# Designing a minibinder for a bacterial cytosolic protein

The target is a cytosolic protein from bacteria, or possibly one domain of it.

Target sequence: MKSDHEHQHHHEHKHRKSIVNRLARIEGHVRAVKQMALDDRDCPDILLQIAAIRKALDNTAKLVLTDHLESCLVDAVHEGNEEKVLQDIKNSLDSFIR

Starting binder sequence: MARGERVTLRQTLVLARLFVEFPDEFDEAFARRFIDIFLDPNARYNDEVEAILRRFEEVFRRLPSRRARRARRRLRRVFYGR

Predicted complex (target, then binder):
């Protein structure tokens, strides 16, 4: 029922490893596309890979934001700073939806 | 929910998480309206809040996935009590 209180290791305990792993894969993918460009591969092939990288970044951003929202809830419960928490969430969502 | 009551932080966080889980289902104009209405520290239940909730529920009702069914149940539990 409630083991939702805390031990609060904000961003670290739920999604940090996954976020790092996803970014590592994206880094390798970008490096591979750089090599495609060096090898003079066709524009459509490179654009297809770039689209995949963009989607992977979007999916990673969703996870980063989910992790942040979970942390904000924990902070609000322990510290009672609701207005600050709402402003942080608003800023994060504004950046996400551009 | 009684009109005029404050939207709680928990309600706002649940809805924000649902939005982030299904970002392709909401256009930018709706997303900005949702953010402006729910992330206001003075947000209270009114017609605008209810319209936002109806749109979330409609989106989840139309999607055939288990994720969407869980999202709809979570939304209903937090805002309507089950």
């Amino acid at each position: 029922m409630k083991s939702d209180h805390e031990h609060q290791h904000h961003h670290e305990h739920k999604h940090r490893k996954s976020i790092v792993n996803r970014l590592a894969r994206i880094e390798g993918h970008v490096r591979a596309v750089k090599q495609m460009a060096l090898d003079d591969r066709d524009c459509p092939d490179i654009l297809l890979q770039i689209a995949a990288i963009r989607k992977a970044l979007d999916n990673t951003a969703k996870l980063v934001l989910t992790d942040h929202l979970e942390s904000c809830l924990v902070d609000a419960v322990h510290e009672g700073n609701e207005e600050k928490v709402l402003q942080d969430i608003k800023n994060s969502l504004d950046s996400f939806i551009r | 929910m009684a009109r005029g009551e404050r939207v709680t932080l928990r309600q706002t966080l649940v809805l924000a998480r649902l939005f982030v889980e299904f970002p392709d289902e909401f256009d930018e104009a709706f997303a900005r309206r949702f953010i402006d209405i729910f992330l206001d520290p003075n947000a209270r239940y009114n017609d605008e809040v209810e319209a936002i909730l109806r749109r979330f529920e409609e989106v989840f009702r139309r999607l055939p996935s288990r994720r969407a069914r869980r999202a709809r149940r979570r939304l209903r539990r937090v805002f309507y009590g089950r």

Nothing here comes from a measurement: every structure and every effect on binding is a computed prediction.

1. What does T12K do to the starting design? Prediction: the mutant is expected to bind far worse. Thr12, in the binder's first helix, rests against the target's Leu86, and with lysine there the model finds no reliable binding pose. A long, charged side chain probably fits poorly beside this hydrophobic residue. The starting sequence remains the working design.

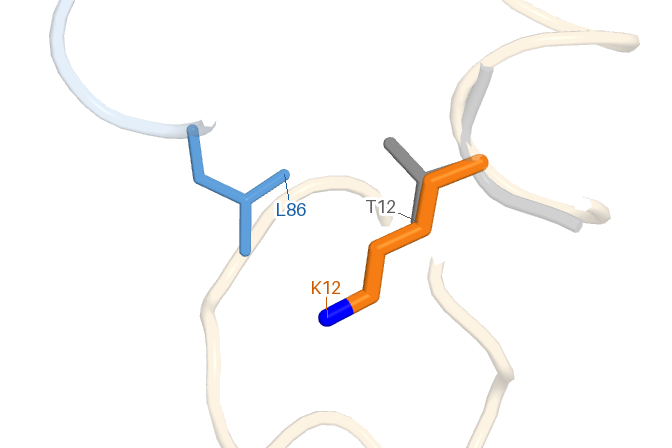
T12K beside target Leu86, with the old side chain in gray, the new one in orange and the target in blue. In every panel, a dashed line is a polar contact in that particular model; only those that persist from model to model count as bonds in the text.

2. How does P23A affect binding? Prediction: the modelled interface improves. Pro23 in helix 1 touches the target's Lys62 and Phe96. Alanine keeps only Phe96, but the binder's neighbouring Asp24 gains a salt bridge to target Lys62. Farther away, binder Leu39 loses target Leu86. Alanine suits a helix better than proline does, and may let the backbone settle so that the opposite charges meet. P23A enters the working design.

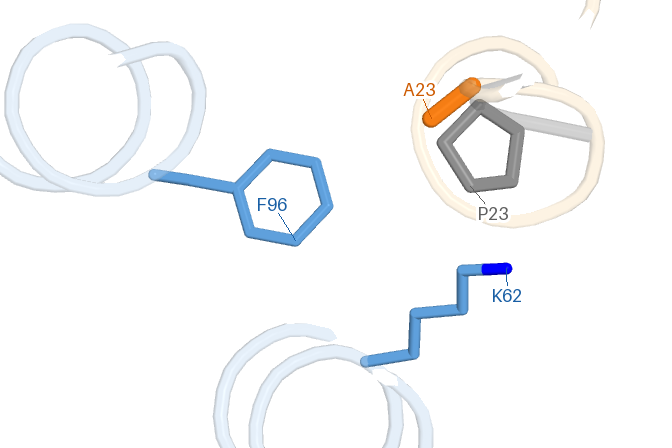
P23A with target Lys62 and Phe96.

3. What happens with A16V + P41I? Prediction: computed binding drops sharply. In the working design, Ala16 in helix 1 lies against target Leu69, and Pro41 in a loop meets target Glu83. The mutant cannot be placed on the target with confidence. Branched valine may crowd a space that fits alanine, or the loop may need proline's rigidity, and this pair cannot distinguish the two. Neither is kept.

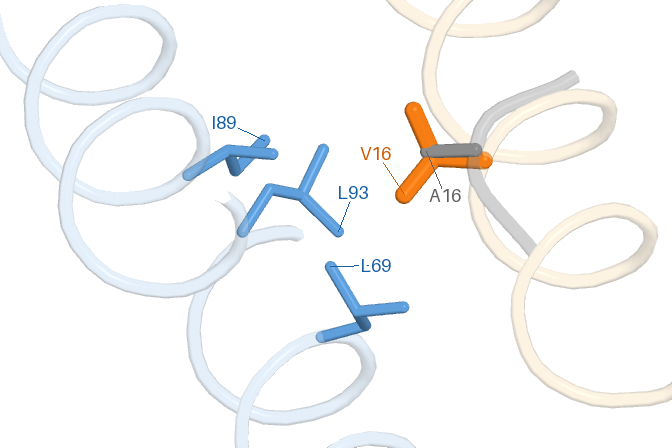
A16V among target Leu69, Ile89 and Leu93.

4. What is the effect of F38L? Prediction: it is expected to hurt a great deal. Phe38 in binder helix 2 makes no consistent contact with the target, yet the leucine mutant has no dependable pose. Interface contacts do not explain this. The ring may support the binder's own fold, holding other side chains in place. Phe38 stays.

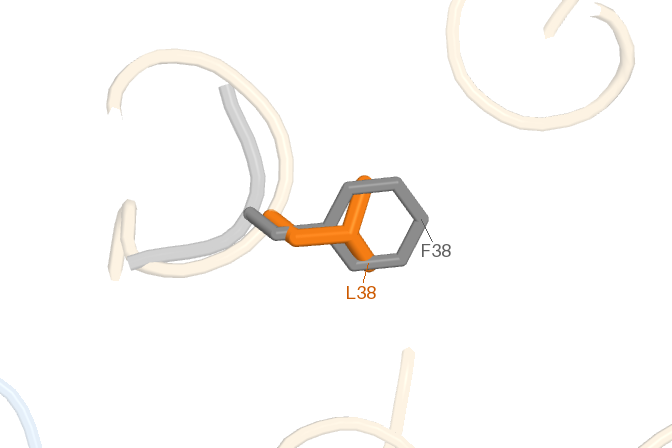
F38L, with no target residue near enough to be drawn.

5. How does E28Y + L39F fare? Prediction: computed binding goes up. Both positions lie in binder helix 2. Glu28 only grazes target Ile97, whereas tyrosine packs against it. Phe39 keeps leucine's contacts with target Ile89, Lys90 and Leu93 and also reaches Leu86. The two rings plausibly cover more hydrophobic surface, though this mutant alone cannot divide the credit. Both are carried forward.

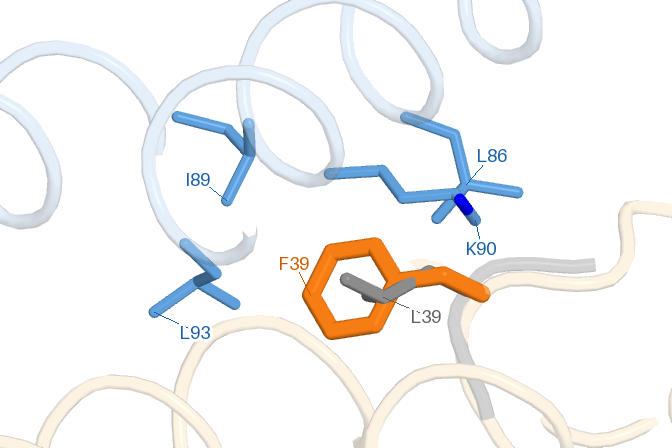
L39F with target Leu86, Ile89, Lys90 and Leu93.

6. What comes of R17E + R70S? Prediction: the modelled interface deteriorates severely, leaving no trustworthy pose. Binder Arg17 in helix 1 forms a salt bridge with target Glu70, while binder Arg70 in helix 4 has no lasting target contact. Glutamate at 17 would face a like charge, so repulsion is a reasonable explanation, although R70S may contribute. The working design is unchanged.

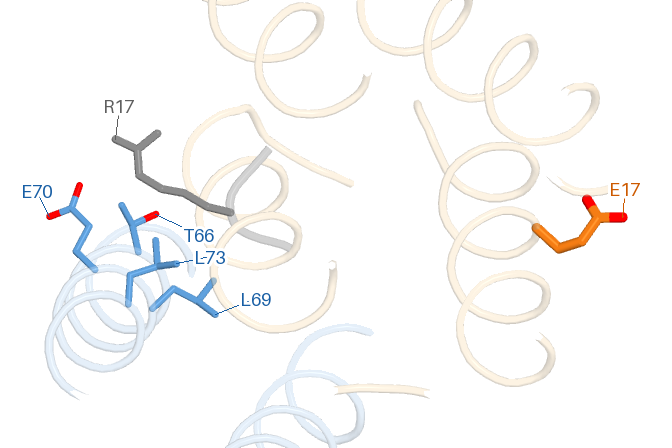
R17E laid onto the earlier design's pose, near target Thr66, Leu69, Glu70 and Leu73.

7. What does R17L + F79V do? Prediction: this mutant is expected to bind better. Binder Leu17 gives up the salt bridge but still touches target Glu70, and adds target Thr66 and Leu69. Position 79 in binder helix 4 has no stable target contact before or after. Broader nonpolar packing at 17 may outweigh the lost charge pair, but an indirect effect of F79V cannot be excluded. Both join the working design.

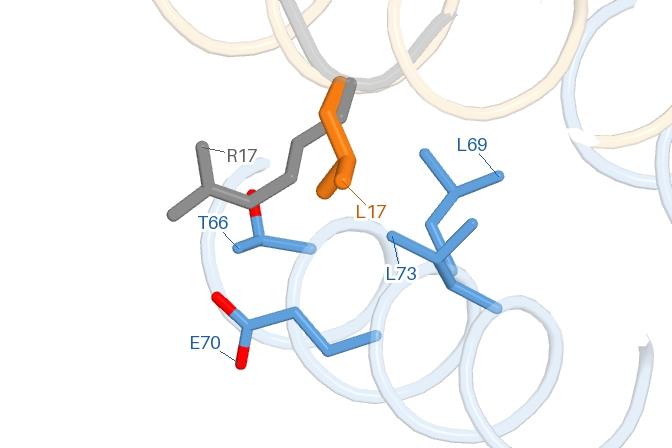
R17L with target Thr66, Leu69, Glu70 and Leu73.

8. How does D36R + F39S compare with the working design? Prediction: computed binding falls steeply, and no convincing complex emerges. In binder helix 2, Phe39 covers target Leu86, Ile89, Lys90 and Leu93, while Asp36 just brushes Lys90. Small, polar serine would leave much of that patch uncovered, and arginine would bring positive charge toward the lysine. Either could be responsible, and both are discarded.

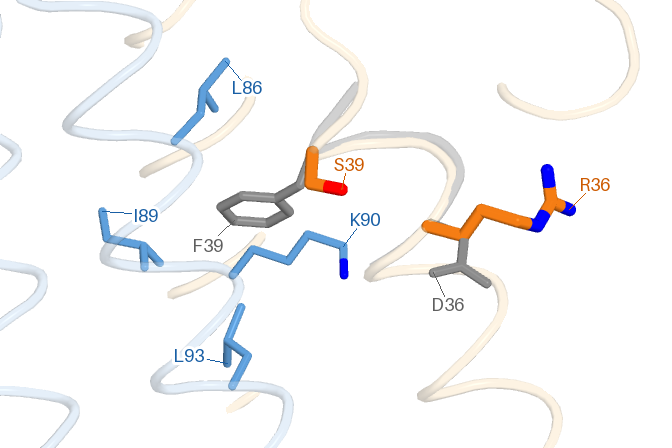
D36R + F39S superimposed on the earlier design's pose, with target Leu86, Ile89, Lys90 and Leu93.

9. What about L13F + F39Y? Prediction: the pair is expected to hurt badly. Leu13 in binder helix 1 touches target Cys72, Leu73 and Ile89, whereas phenylalanine touches Leu69 and Leu73. Nearby contacts shift too: binder Val14 loses target Leu73, binder Leu17 loses target Thr66 and Glu70, and binder Thr12 and Ala16 gain target Leu86 and Leu93, respectively. This suggests that the larger ring displaces helix 1. Binder Tyr39 keeps the same partners, though its hydroxyl may be costly to bury. Neither mutation is retained.

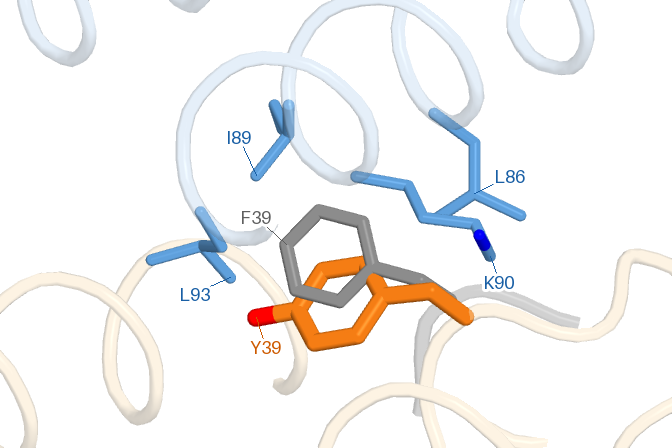
F39Y beside target Leu86, Ile89, Lys90 and Leu93.

10. What follows from R10A + R32P? Prediction: the modelled interface deteriorates greatly. Binder position 10 in helix 1 hardly reaches target Leu73 with either side chain. Arg32 in helix 2 forms a salt bridge with target Asp94, despite lying near the target's positive Lys90. Proline trades that bridge for contact with target Ile97, which binder Tyr28 and Ile35 both lose. Lacking a backbone hydrogen-bond donor, proline may well distort the helix. The pair is dropped.

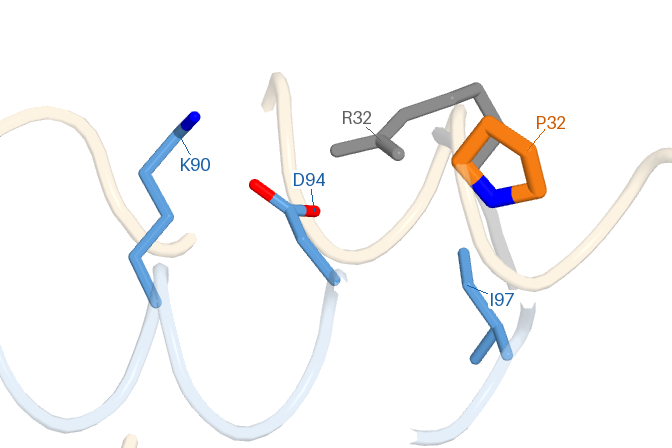
R32P with target Lys90, Asp94 and Ile97.

11. How does L17K + Y28F change things? Prediction: computed binding goes down. Binder Lys17 keeps target Leu69 and Glu70 but loses Thr66, and binder Val14 parts from target Leu73. The binder's Phe28 meets target Ile97 just as tyrosine does. The visible losses point to poorer packing along helix 1, although the missing tyrosine hydroxyl could also matter. The working design keeps Leu17 and Tyr28.

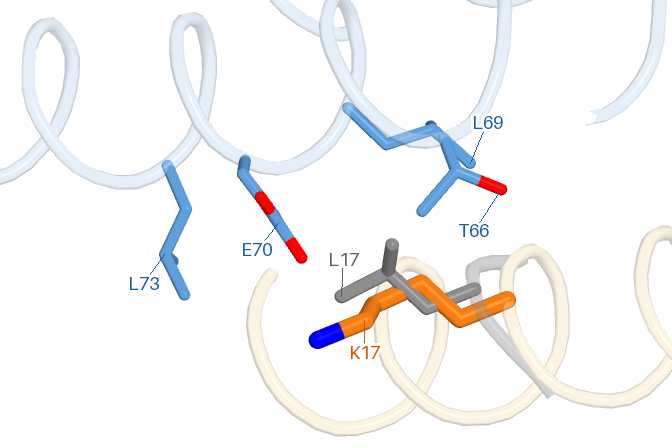
L17K near target Thr66, Leu69, Glu70 and Leu73.

12. What is the result of R10V? Prediction: computed binding stays about the same. Valine in binder helix 1 sits against target Leu73, which arginine only skims. The new hydrophobic contact brings no clear gain, perhaps because this position is peripheral to the interface. The working design keeps Arg10.

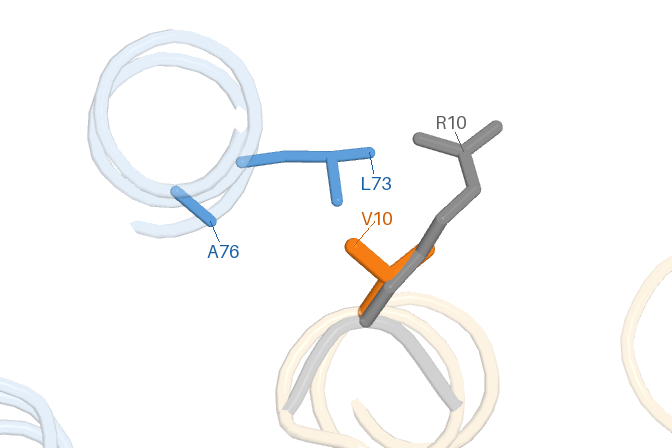
R10V with target Leu73 and Ala76.

13. How does L13V + F39W turn out? Prediction: the mutant is expected to bind worse. The binder's shorter Val13 holds on to target Leu73 but no longer reaches Cys72 or Ile89. Binder Trp39 touches the same target residues as phenylalanine, while nearby Pro41 loses target Glu83. Valine may underfill its site, and tryptophan may nudge the binder's loop away. Neither is adopted.

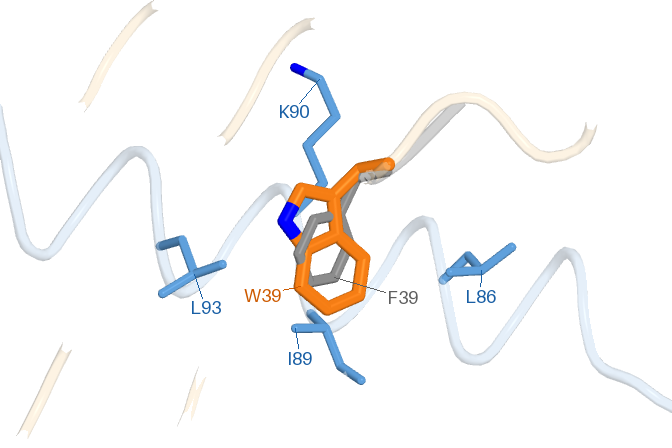
F39W among target Leu86, Ile89, Lys90 and Leu93.

14. What does Y28E do? Prediction: computed binding goes down by a wide margin. Restoring the binder's original glutamate leaves position 28 scarcely touching target Ile97. Binder Arg32 gains Ile97 and moves clear of target Lys90, and binder Thr12 gains target Leu86, but these shifts do not compensate. This single mutation isolates the value of Tyr28, which probably comes from its ring covering the target's isoleucine. Tyrosine stays.

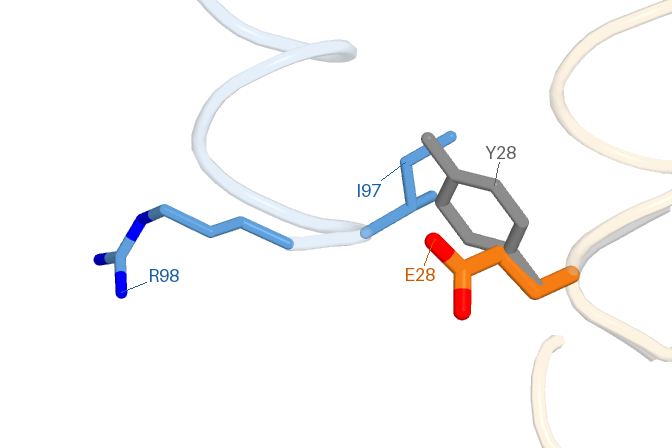
Y28E beside target Ile97 and Arg98.

15. What happens with V14I? Prediction: the modelled interface is about as good as before. Both side chains, in binder helix 1, lean on target Leu73. Isoleucine's extra carbon finds no new partner, suggesting that valine already supplies the useful packing. The working design retains Val14.

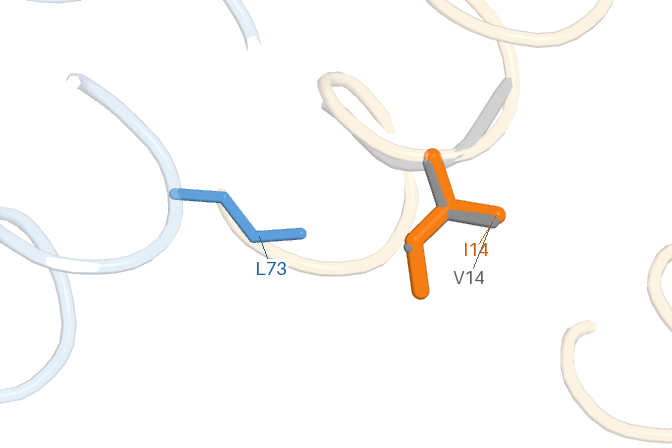
V14I next to target Leu73.

16. How does R32E + R74L fare? Prediction: the combination is expected to hurt. Binder Glu32 loses the salt bridge to target Asp94 and makes only glancing contact with target Ile97. In binder helix 4, Leu74 lacks arginine's faint contact with target Leu73, and binder Leu13 also loses target Cys72. Reversing the charge near Asp94 is a plausible cause, though it is not tested alone. Both mutations are left behind.

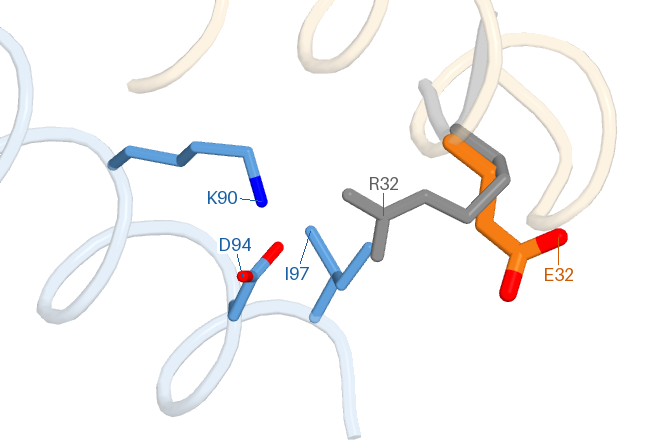
R32E with target Lys90, Asp94 and Ile97.

17. What is the effect of A16K + L17E? Prediction: the mutant is expected to bind much worse, and the model cannot settle on a pose. Binder Ala16 and Leu17 both rest on target Leu69, with Leu17 also reaching target Thr66 and Glu70. The mutations would press charges against the leucine and place an acid beside Glu70, both probably unfavorable. The working design stands.

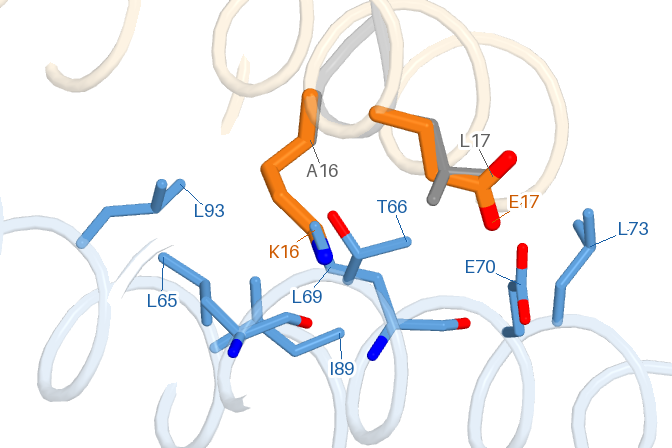
A16K + L17E laid onto the earlier design's pose, with target Leu65, Thr66, Leu69, Glu70, Leu73, Ile89 and Leu93.

18. What comes of L17K + F19A? Prediction: the modelled interface deteriorates. Phe19 in binder helix 1 packs against target Leu93, Phe96 and Ile97, and alanine loses them all. Binder Lys17 touches target Thr66 and Leu69 and forms a salt bridge with Glu70, while binder Arg6 gains another with target Glu82. The new charge pairs apparently cannot make up for the hydrophobic side chains removed. Neither mutation is kept.

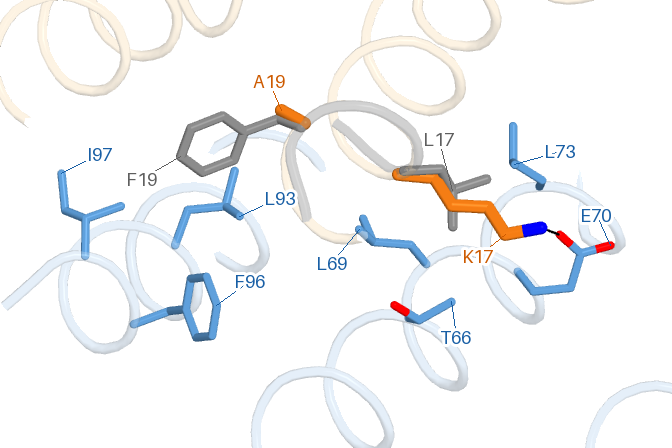
L17K + F19A with target Thr66, Leu69, Glu70, Leu73, Leu93, Phe96 and Ile97.

19. What does A31L + I35V do? Prediction: computed binding declines. In binder helix 2, Leu31 touches target Ile97 as alanine does, gaining no partner for its added bulk. Val35 keeps target Lys90 and Leu93 but falls short of Ile97. Crowding at 31, a gap at 35 or both could explain the result. The working design stays as it is.

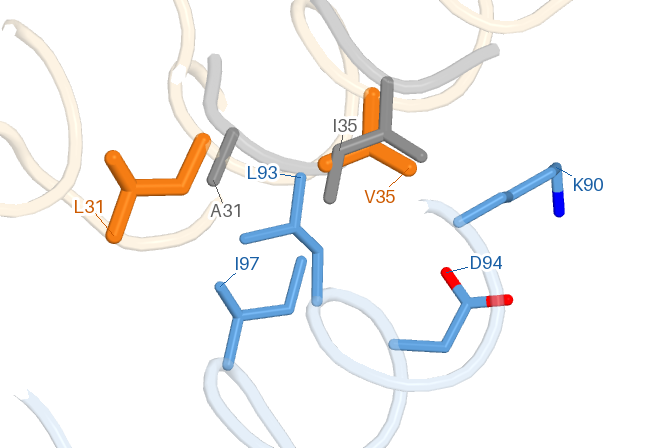
A31L + I35V with target Lys90, Leu93, Asp94 and Ile97.

The best design overall is mutant 7, which carries R17L + P23A + E28Y + L39F + F79V and is predicted to bind far better than the starting design, with a confidently modelled interface.

Final binder sequence: MARGERVTLRQTLVLALLFVEFADEFDYAFARRFIDIFFDPNARYNDEVEAILRRFEEVFRRLPSRRARRARRRLRRVVYGR

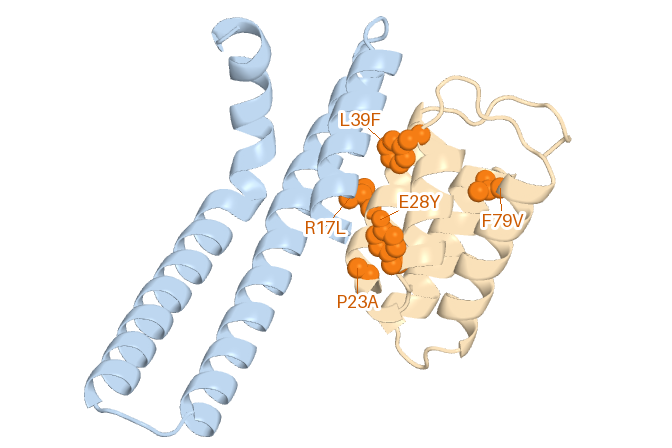
The final complex, with the target in pale blue, the binder in pale orange and the side chains that differ from the start as orange spheres.

What does this target want from a binder? The predictions favor two helices that cover its hydrophobic surface with closely fitting, mostly nonpolar side chains. On binder helix 1, that means leucine at 13 against target Cys72, Leu73 and Ile89, alanine at 16 and leucine at 17 over target Leu69, and phenylalanine at 19 against target Leu93, Phe96 and Ile97. Alanine is preferred to proline at 23. Binder Leu9 and Val20 extend this surface, though neither is varied here.

On binder helix 2, the predictions favor tyrosine at 28 against target Ile97, a preference over glutamate that a single mutation supports. Paired mutations point to alanine at 31, isoleucine at 35 and phenylalanine at 39, the last spanning target Leu86, Ile89, Lys90 and Leu93. Salt bridges complement the packing, from binder Asp24 to target Lys62 and from binder Arg32 to target Asp94.

The predictions argue against lysine at binder position 12 and leucine at 38, even though Phe38 has no consistent target contact. With less certainty about the individual causes, they also disfavor charges at 16 and 17, proline or glutamate at 32, smaller side chains at 19 and 35, resizing Leu13, and serine, tyrosine or tryptophan at 39. Making binder positions 10 or 14 more hydrophobic leaves predicted binding essentially unchanged.